Designing a nanobody against a DUF2218 protein

A tryptophan sits in a loop just beyond a helix of the target, a DUF2218 domain-containing protein from Gammaproteobacteria, and several side chains of the starting nanobody gather around it.

Target sequence: MTLSATAHVVTATPARYINRLCKHFAHRVPVSHDEQQGRIEFDLGLGLLRAEGDGLTLAVESATPEGLERLKEIVGSHFVRVAWQEELDLEWSA

Starting nanobody: QVQLVESGGGLVQAEGSLRLSCLVSGDVSSPYVLGWYRQAPGKQREFVARINDLDETLYADSVRGRFTISKDNSKKTLYLQMGSLQPEDTAVYYCRLITSRTYWGQGTQVTVSS

Folding the sequences together gives this model.
Amino acid sequence: MTLSATAHVVTATPARYINRLCKHFAHRVPVSHDEQQGRIEFDLGLGLLRAEGDGLTLAVESATPEGLERLKEIVGSHFVRVAWQEELDLEWSA
Amino acid sequence: QVQLVESGGGLVQAEGSLRLSCLVSGDVSSPYVLGWYRQAPGKQREFVARINDLDETLYADSVRGRFTISKDNSKKTLYLQMGSLQPEDTAVYYCRLITSRTYWGQGTQVTVSS
């Protein structure tokens, strides 16, 4: 059983954040990315990034509620690090 | 759980100074961003200043040069030093923390009289 959550952030530069976020994790875990999407394979599950609409969608998946909450923390806080100059309203669907 | 409590607001004369504090309680790990926002009656809440866990800062144009954001990690406290205050600075000032989610304080009133 796989649990998931998403958050959407308005930004004019989603590709820049996909690149910076994926490069941060690439030295620790398997990562693939381009200008439109990113995939980060954590021990706890999956982080997904997609440039869509007016910004960037972050998604996380995990087999457990504890893993899901931890991935929201990891992906969300590191996104905040790279995007701190923007007006962020980071809110997860679940 | 994380809580934010603002203090230091009050009534001050134009051209005066005031320092706001925001106590951050609970466990907060890097990376994070702390910030100040304000809301005047009948207006939308607007950005004032923010500081990240690496002490990099950003200011709204309307306050640059007059306000200084800072933090004291050992005291878990965010500060806003406000100088050269004008009546237009009158608002409720809110502390904000962003990590993997957003936290807001309840606000502290600043009133600048002519």

That tryptophan is the target's Trp84. Numbering runs sequentially along each chain rather than by an antibody scheme. Every structure and outcome here is a computed prediction, untested by experiment. Each variant changes the binder and is compared with the current lead, initially the starting design.

Variant 1. Problem: Tyr32 in CDR1 grazes target Val80, and Leu54 in CDR2 packs on target Arg81. Do Tyr32Phe and Leu54Lys affect binding? Solution: They don't appear to; predicted binding is about level, and the lead stays. Neither new residue holds a steady contact, and binder Arg101 now lies near the like charge of target Lys72. The leucine's packing seems dispensable here.

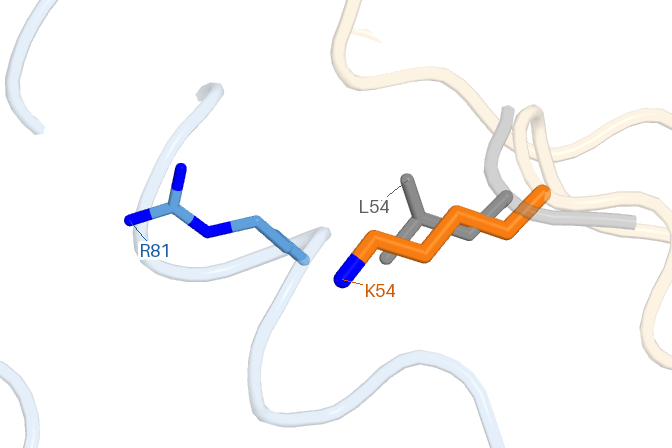
Leu54Lys beside target Arg81, with the old side chain gray, the new one orange and target residues blue. Here and below, any dashes link polar atoms that lie close in one sampled model; the text counts only contacts that most of the models share.

Variant 2. Problem: Pro31 in CDR1 packs on target Ser77, His78 and Arg81, and Leu54 on Arg81. In CDR3, Thr99 brushes the target, while Ser100 packs on target Glu73 and makes a backbone hydrogen bond to Trp92. Are Pro31Lys, Leu54Val, Thr99Ile and Ser100Leu an upgrade? Solution: No, a large predicted downgrade. No reliable binding arrangement emerges, so contacts cannot identify the cause.

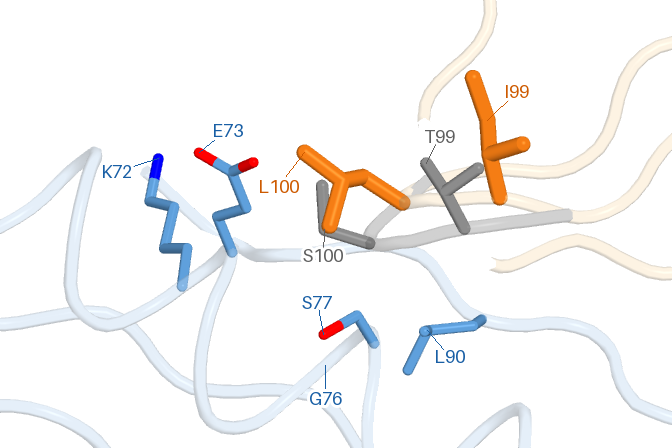
Ser100Leu and Thr99Ile with target Lys72, Glu73, Gly76, Ser77 and Leu90.

Variant 3. Problem: In CDR2, Leu54 rests on target Arg81, and Leu58 on target Trp84 and Gln85. Do Leu54Ile and Leu58Val increase binding, decrease it or leave it unchanged? Solution: Predicted binding decreases sharply. Ile54 loses steady contact, Val58 keeps only Trp84, and binder Val33 leaves target Val80, despite a new backbone bond from binder Thr102 to target Leu90. Losing contact at 54 was tolerated before, which casts suspicion on valine without isolating it.

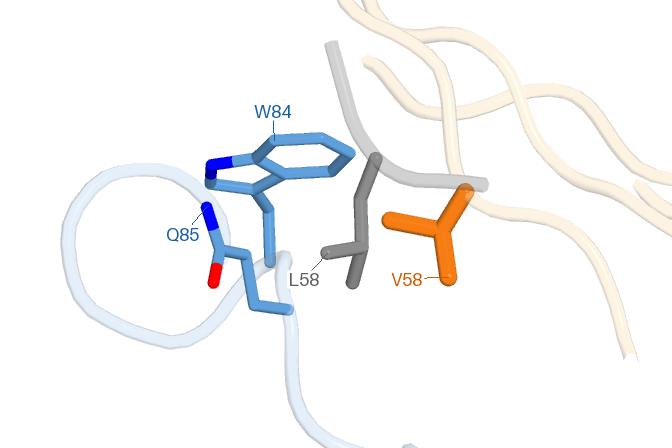
Leu58Val with target Trp84 and Gln85.

Variant 4. Problem: Ser100 packs on target Glu73 and bonds through its backbone to target Trp92. Could Ser100Gly boost affinity? Solution: No, predicted binding stays level, and the lead is unchanged. Glycine's backbone hydrogen-bonds to both residues, and binder Arg50 and Thr102 gain bonds to target Trp84 and Asp89, respectively. These may offset the missing side chain.

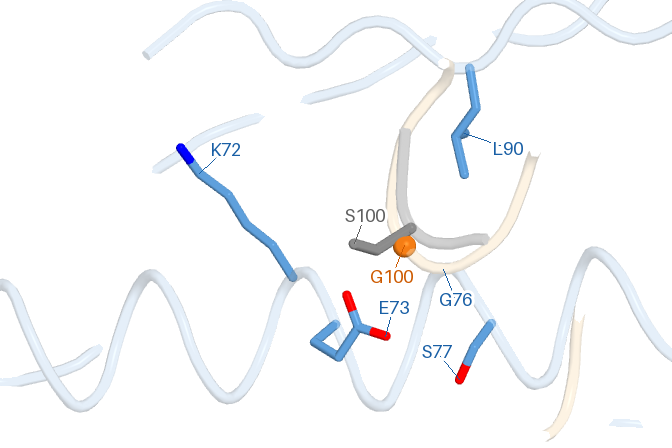
Ser100Gly with target Lys72, Glu73, Gly76, Ser77 and Leu90.

Variant 5. Problem: In CDR3, Ile98 packs on target Val80, and Arg101 just reaches target Leu90. Before ordering Ile98Arg with Arg101Tyr, should we expect binding to suffer? Solution: No, the pair is predicted to help and becomes the current lead. Arg98 keeps the packing and hydrogen-bonds to the target backbone at Ala83, Glu86 and Leu88. Tyr101 bonds to target Glu69 and Lys72 and packs on Trp92. Binder Arg96 also trades a backbone bond for a salt bridge with target Asp89. Both new residues combine packing with polar reach, a plausible benefit, though their shares cannot be separated.

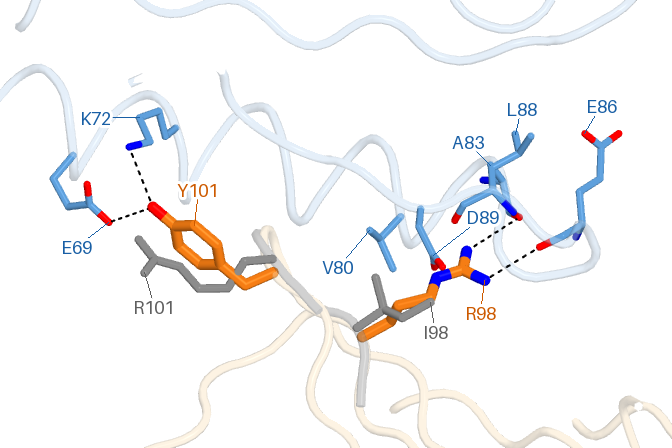
Ile98Arg and Arg101Tyr with target Glu69, Lys72, Val80, Ala83, Glu86, Leu88 and Asp89.

Variant 6. Problem: Leu58 lies against target Trp84 and Gln85. Does Leu58Ile affect binding? Solution: It seems to: predicted binding weakens. Isoleucine keeps both contacts, but binder Leu54 leaves target Arg81, and binder Ser100 loses hydrogen bonds to target Lys72 and Trp92. Branching next to the backbone, shared with valine, may shift how the nanobody sits.

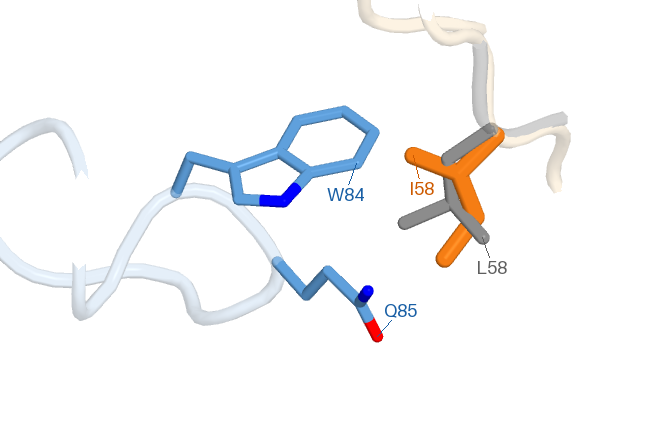
Leu58Ile with target Trp84 and Gln85.

Variant 7. Problem: Leu54 packs on target Arg81, while Tyr101 bonds to target Glu69 and Lys72 and packs on Trp92. Are Leu54Phe and Tyr101Phe an upgrade? Solution: No, a predicted downgrade. Phe54 still packs on Arg81, but Phe101 only skims Glu69. The missing tyrosine hydroxyl is the likelier cause, since a bare ring cannot make those hydrogen bonds.

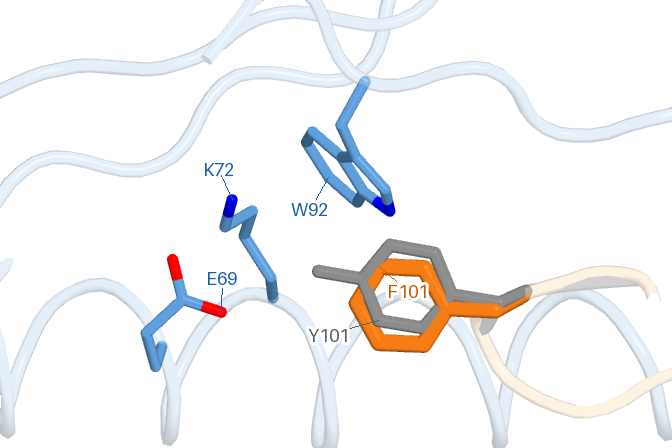
Tyr101Phe with target Glu69, Lys72 and Trp92.

Variant 8. Problem: Ser100 now packs on target Gly76 and bonds to Lys72's backbone and Trp92, while Tyr101 engages target Glu69, Lys72 and Trp92. How would you classify the effect of Ser100Asn with Tyr101Phe? Solution: A large decrease in predicted binding. Asn100 keeps Gly76 but bonds to target Ser77's backbone instead, and Phe101 merely brushes target Leu90. Binder Pro31, Val33 and Arg50 each lose a contact too, suggesting that disturbing this pair unsettles the wider interface.

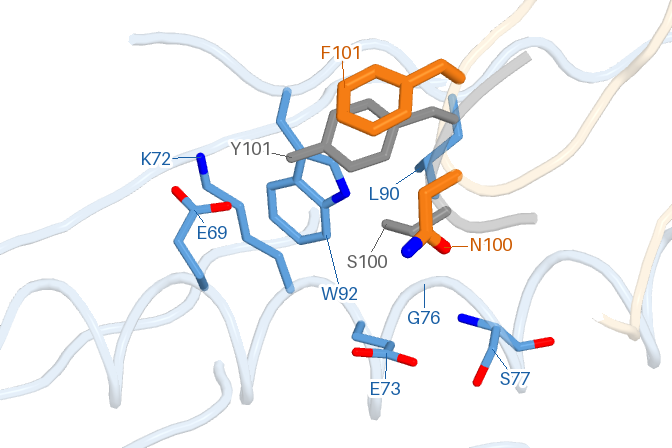
Ser100Asn and Tyr101Phe with target residues including Glu69, Lys72, Gly76, Ser77 and Trp92.

Variant 9. Problem: Leu54 packs on target Arg81, and Glu56 in CDR2 on target Trp84. Thr99 skims the target helix, and Tyr101 bonds to target Glu69 and Lys72. Could Leu54Ala, Glu56Leu, Thr99Ser and Tyr101Trp boost affinity? Solution: No, they are predicted to reduce it greatly. The binder finds no dependable placement. Losing tyrosine's hydroxyl may contribute, but there are no contacts to confirm that.

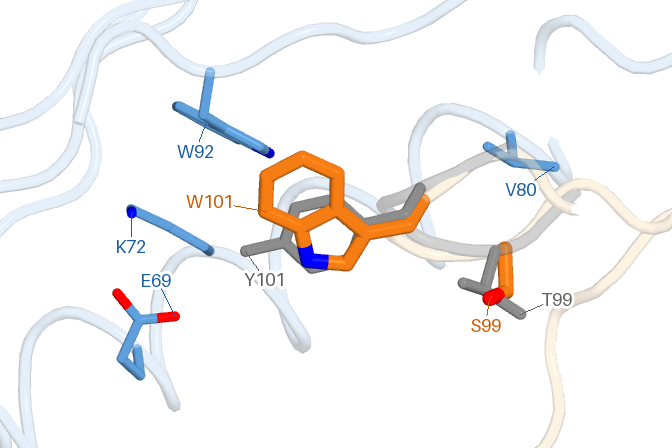
Tyr101Trp and Thr99Ser with target Glu69, Lys72, Val80 and Trp92.

Variant 10. Problem: Pro31 and Leu54 both pack on target Arg81. Arg50 in CDR2 grips target Trp84 and Gln85 and forms a salt bridge with Glu87, while Tyr101 bonds to target Glu69 and Lys72. Would Pro31Lys, Arg50Ala, Leu54Ile and Tyr101Pro hurt binding? Solution: Yes, predicted binding suffers badly. Lys31 retains proline's packing but brings positive charge near Arg81. Ala50 and Ile54 hardly reach the target, and Pro101 has no stable contact. Charge repulsion and lost polar bonds probably compound each other.

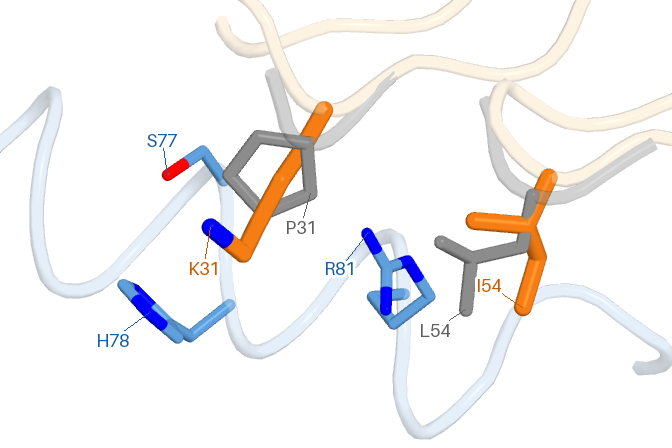
Pro31Lys and Leu54Ile with target Ser77, His78 and Arg81.

Variant 11. Problem: Arg50 pairs with target Glu87, Glu56 packs on target Trp84, and Ser100 and Tyr101 hold the patch around target Lys72 and Trp92. Do Arg50Leu, Glu56Tyr, Ser100Asn and Tyr101Ile affect binding? Solution: They seem to: predicted binding weakens drastically. The complex cannot be modelled with confidence. Polar anchors in two loops are replaced together, so no single change can be blamed.

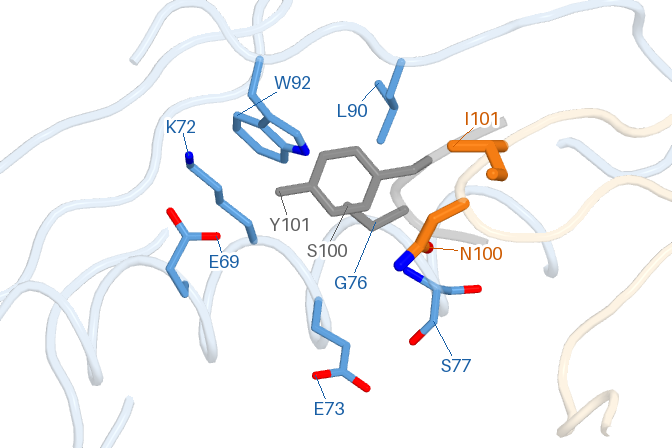
Ser100Asn and Tyr101Ile with target residues including Glu69, Lys72, Gly76 and Trp92.

Variant 12. Problem: Ser100 bonds to target Lys72 and Trp92, and Tyr101 to target Glu69 and Lys72. Are Ser100Ala and Tyr101Arg an upgrade? Solution: No, a predicted downgrade. Ala100 packs on target Glu73 and Gly76 without hydrogen bonds, Arg101 finds no lasting partner, and binder Leu54 leaves target Arg81. Both hydroxyls are gone, and arginine may be unwelcome near the positive Lys72.

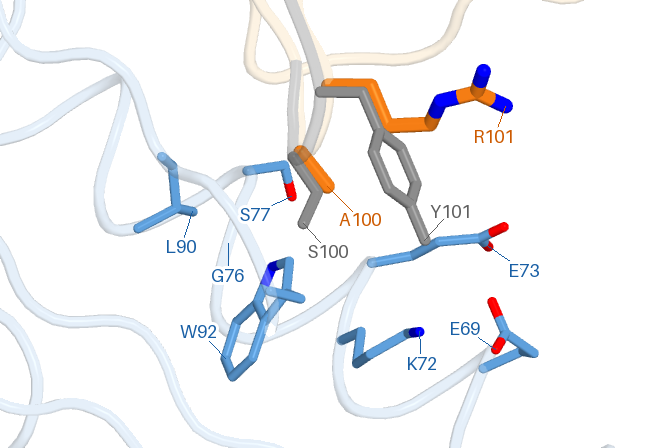
Ser100Ala and Tyr101Arg with target residues including Glu69, Lys72, Glu73, Gly76 and Trp92.

Variant 13. Problem: Leu54 packs on target Arg81. Does Leu54Asp increase binding, decrease it or leave it unchanged? Solution: Predicted binding increases, and this becomes the current lead. Asp54 forms a salt bridge with Arg81, binder Glu56 adds another, and binder Asn52 packs against it, although binder Arg96 and Thr102 release target Asp89. A complementary charge apparently offers this arginine more than hydrophobic packing does.

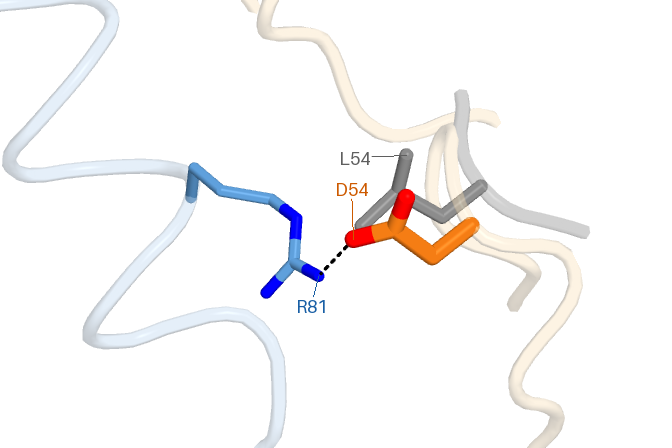
Leu54Asp with target Arg81.

Variant 14. Problem: Glu56 now pairs with target Arg81 and packs on target Trp84. Could Glu56Asn boost affinity? Solution: No, it is predicted to reduce it. The shorter, neutral asparagine keeps Trp84 but loses the salt bridge, and binder Asn52 slips off Arg81. Binder Arg96 regains target Asp89, which apparently does not make up for the missing acid.

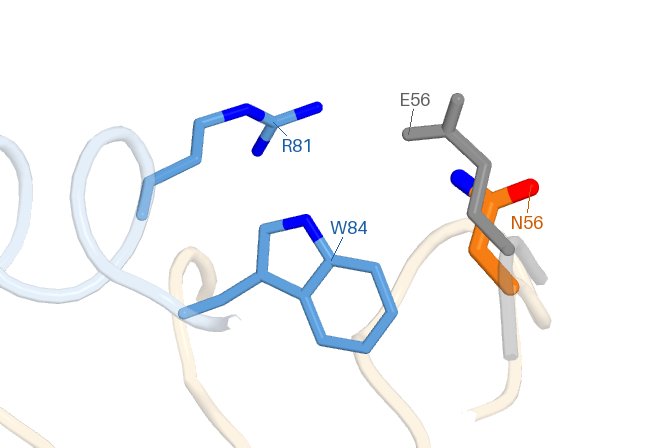
Glu56Asn with target Arg81 and Trp84.

Variant 15. Problem: Tyr32 lightly touches target Arg81, while Glu56 pairs with that arginine and packs on target Trp84. Before ordering Tyr32Lys with Glu56Val, should we expect harm? Solution: Yes, predicted binding suffers. Lys32 makes no steady contact, and Val56 keeps only Trp84. Binder Arg96 and Arg98 gain polar contacts, but the pattern echoes variant 14, suggesting that packing at 56 cannot replace the charge.

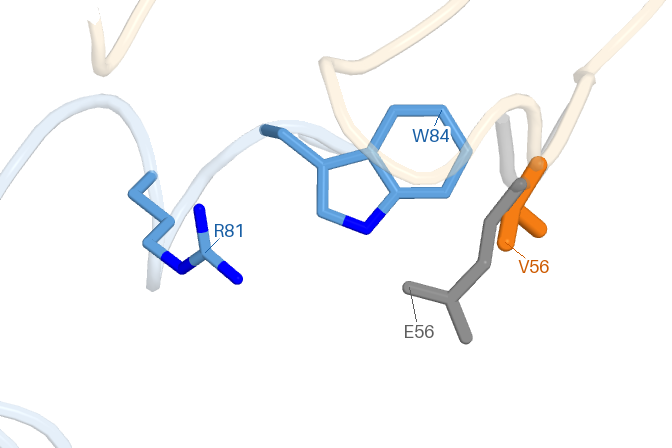
Glu56Val with target Arg81 and Trp84.

Variant 16. Problem: Ser29 in CDR1 and Thr102 in CDR3 have no steady contacts. Asn52 in CDR2 packs on target Arg81 and Trp84, and Leu58 on target Trp84 and Gln85. Do Ser29Pro, Asn52Ala, Leu58Asp and Thr102Ser affect binding? Solution: They seem to: predicted binding improves, and all four enter the current lead. Pro29 packs on target Glu73, Ala52 keeps both contacts, Asp58 keeps Trp84, and Ser102 grazes target Asp89. Binder Val33 shifts from target Val80 to Arg81, and binder Arg96 regains its salt bridge with Asp89. Proline may stiffen CDR1 and alanine may fit more snugly, but neither is tested alone.

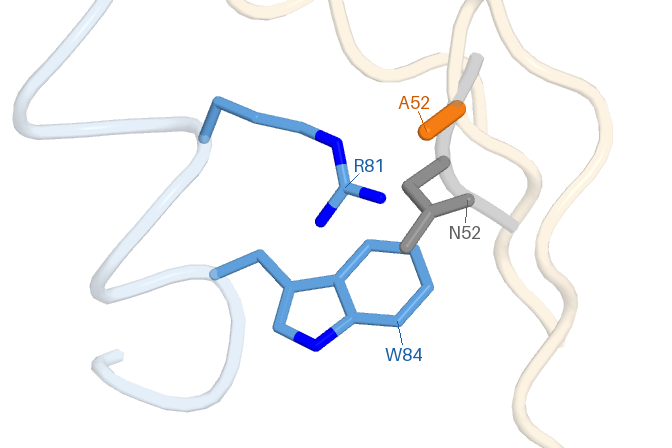
Asn52Ala with target Arg81 and Trp84.

Variant 17. Problem: Pro29 packs on target Glu73, and Ala52 on target Arg81 and Trp84. Ser30 in CDR1 skims target Ser77 and His78, and Thr57 in CDR2 skims Trp84. Are Pro29Ser, Ser30Trp, Ala52His and Thr57Lys an upgrade? Solution: No, a steep predicted downgrade. Ser29 and Trp30 make only glancing contact, and Lys57 makes no steady one. His52 keeps the packing and hydrogen-bonds to Arg81, yet binder Val33 and Glu56 both come off Trp84. Histidine's bulk may crowd its neighbors, though the other changes could contribute.

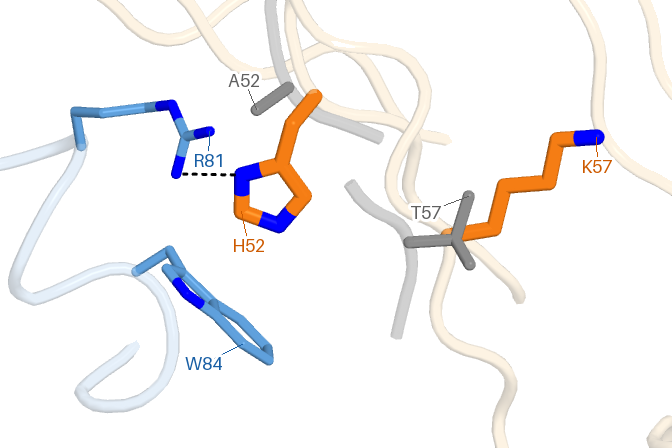
Ala52His and Thr57Lys with target Arg81 and Trp84.

The best design overall is variant 16, with a confidently modelled interface and far better predicted binding than the start. It carries Ser29Pro, Asn52Ala, Leu54Asp, Leu58Asp, Ile98Arg, Arg101Tyr and Thr102Ser.

Final nanobody: QVQLVESGGGLVQAEGSLRLSCLVSGDVPSPYVLGWYRQAPGKQREFVARIADDDETDYADSVRGRFTISKDNSKKTLYLQMGSLQPEDTAVYYCRLRTSYSYWGQGTQVTVSS

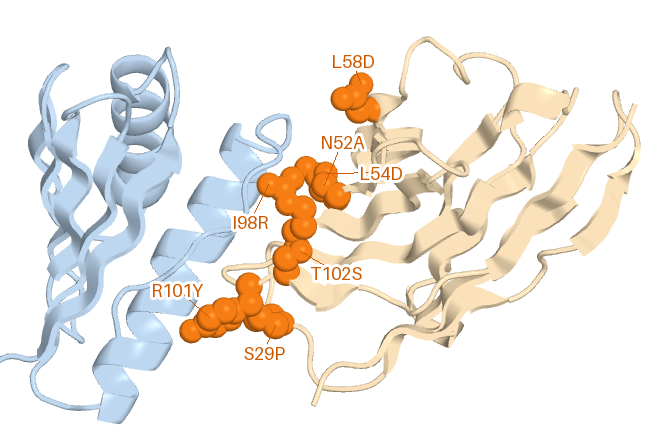
The final complex, with the target pale blue, the binder pale orange and side chains that differ from the start as orange spheres.

What does this target want? The predictions favor acids at binder positions 54 and 56 to pair with target Arg81, the point best supported by single changes. They favor close packing around target Trp84, supplied by binder Val33, Arg50, Ala52, Glu56 and Asp58, with prolines at 29 and 31 against the target helix. The target's acidic loop suits arginines: binder Arg50 and Arg96 pair with its carboxylates, while Arg98 packs on target Val80 and bonds to the loop backbone. Binder Tyr37, in the framework, adds a hydrogen bond to target Glu87. Around target Glu69, Lys72 and Trp92, the favored pair is a small residue at binder position 100 and tyrosine at 101.

The predictions disfavor removing the acid at 56 or placing isoleucine at 58. With less certainty, because the changes came in groups, they also disfavor replacing Tyr101 or Arg50, valine at 58, lysine at 31, and bulkier side chains at 52 or 100.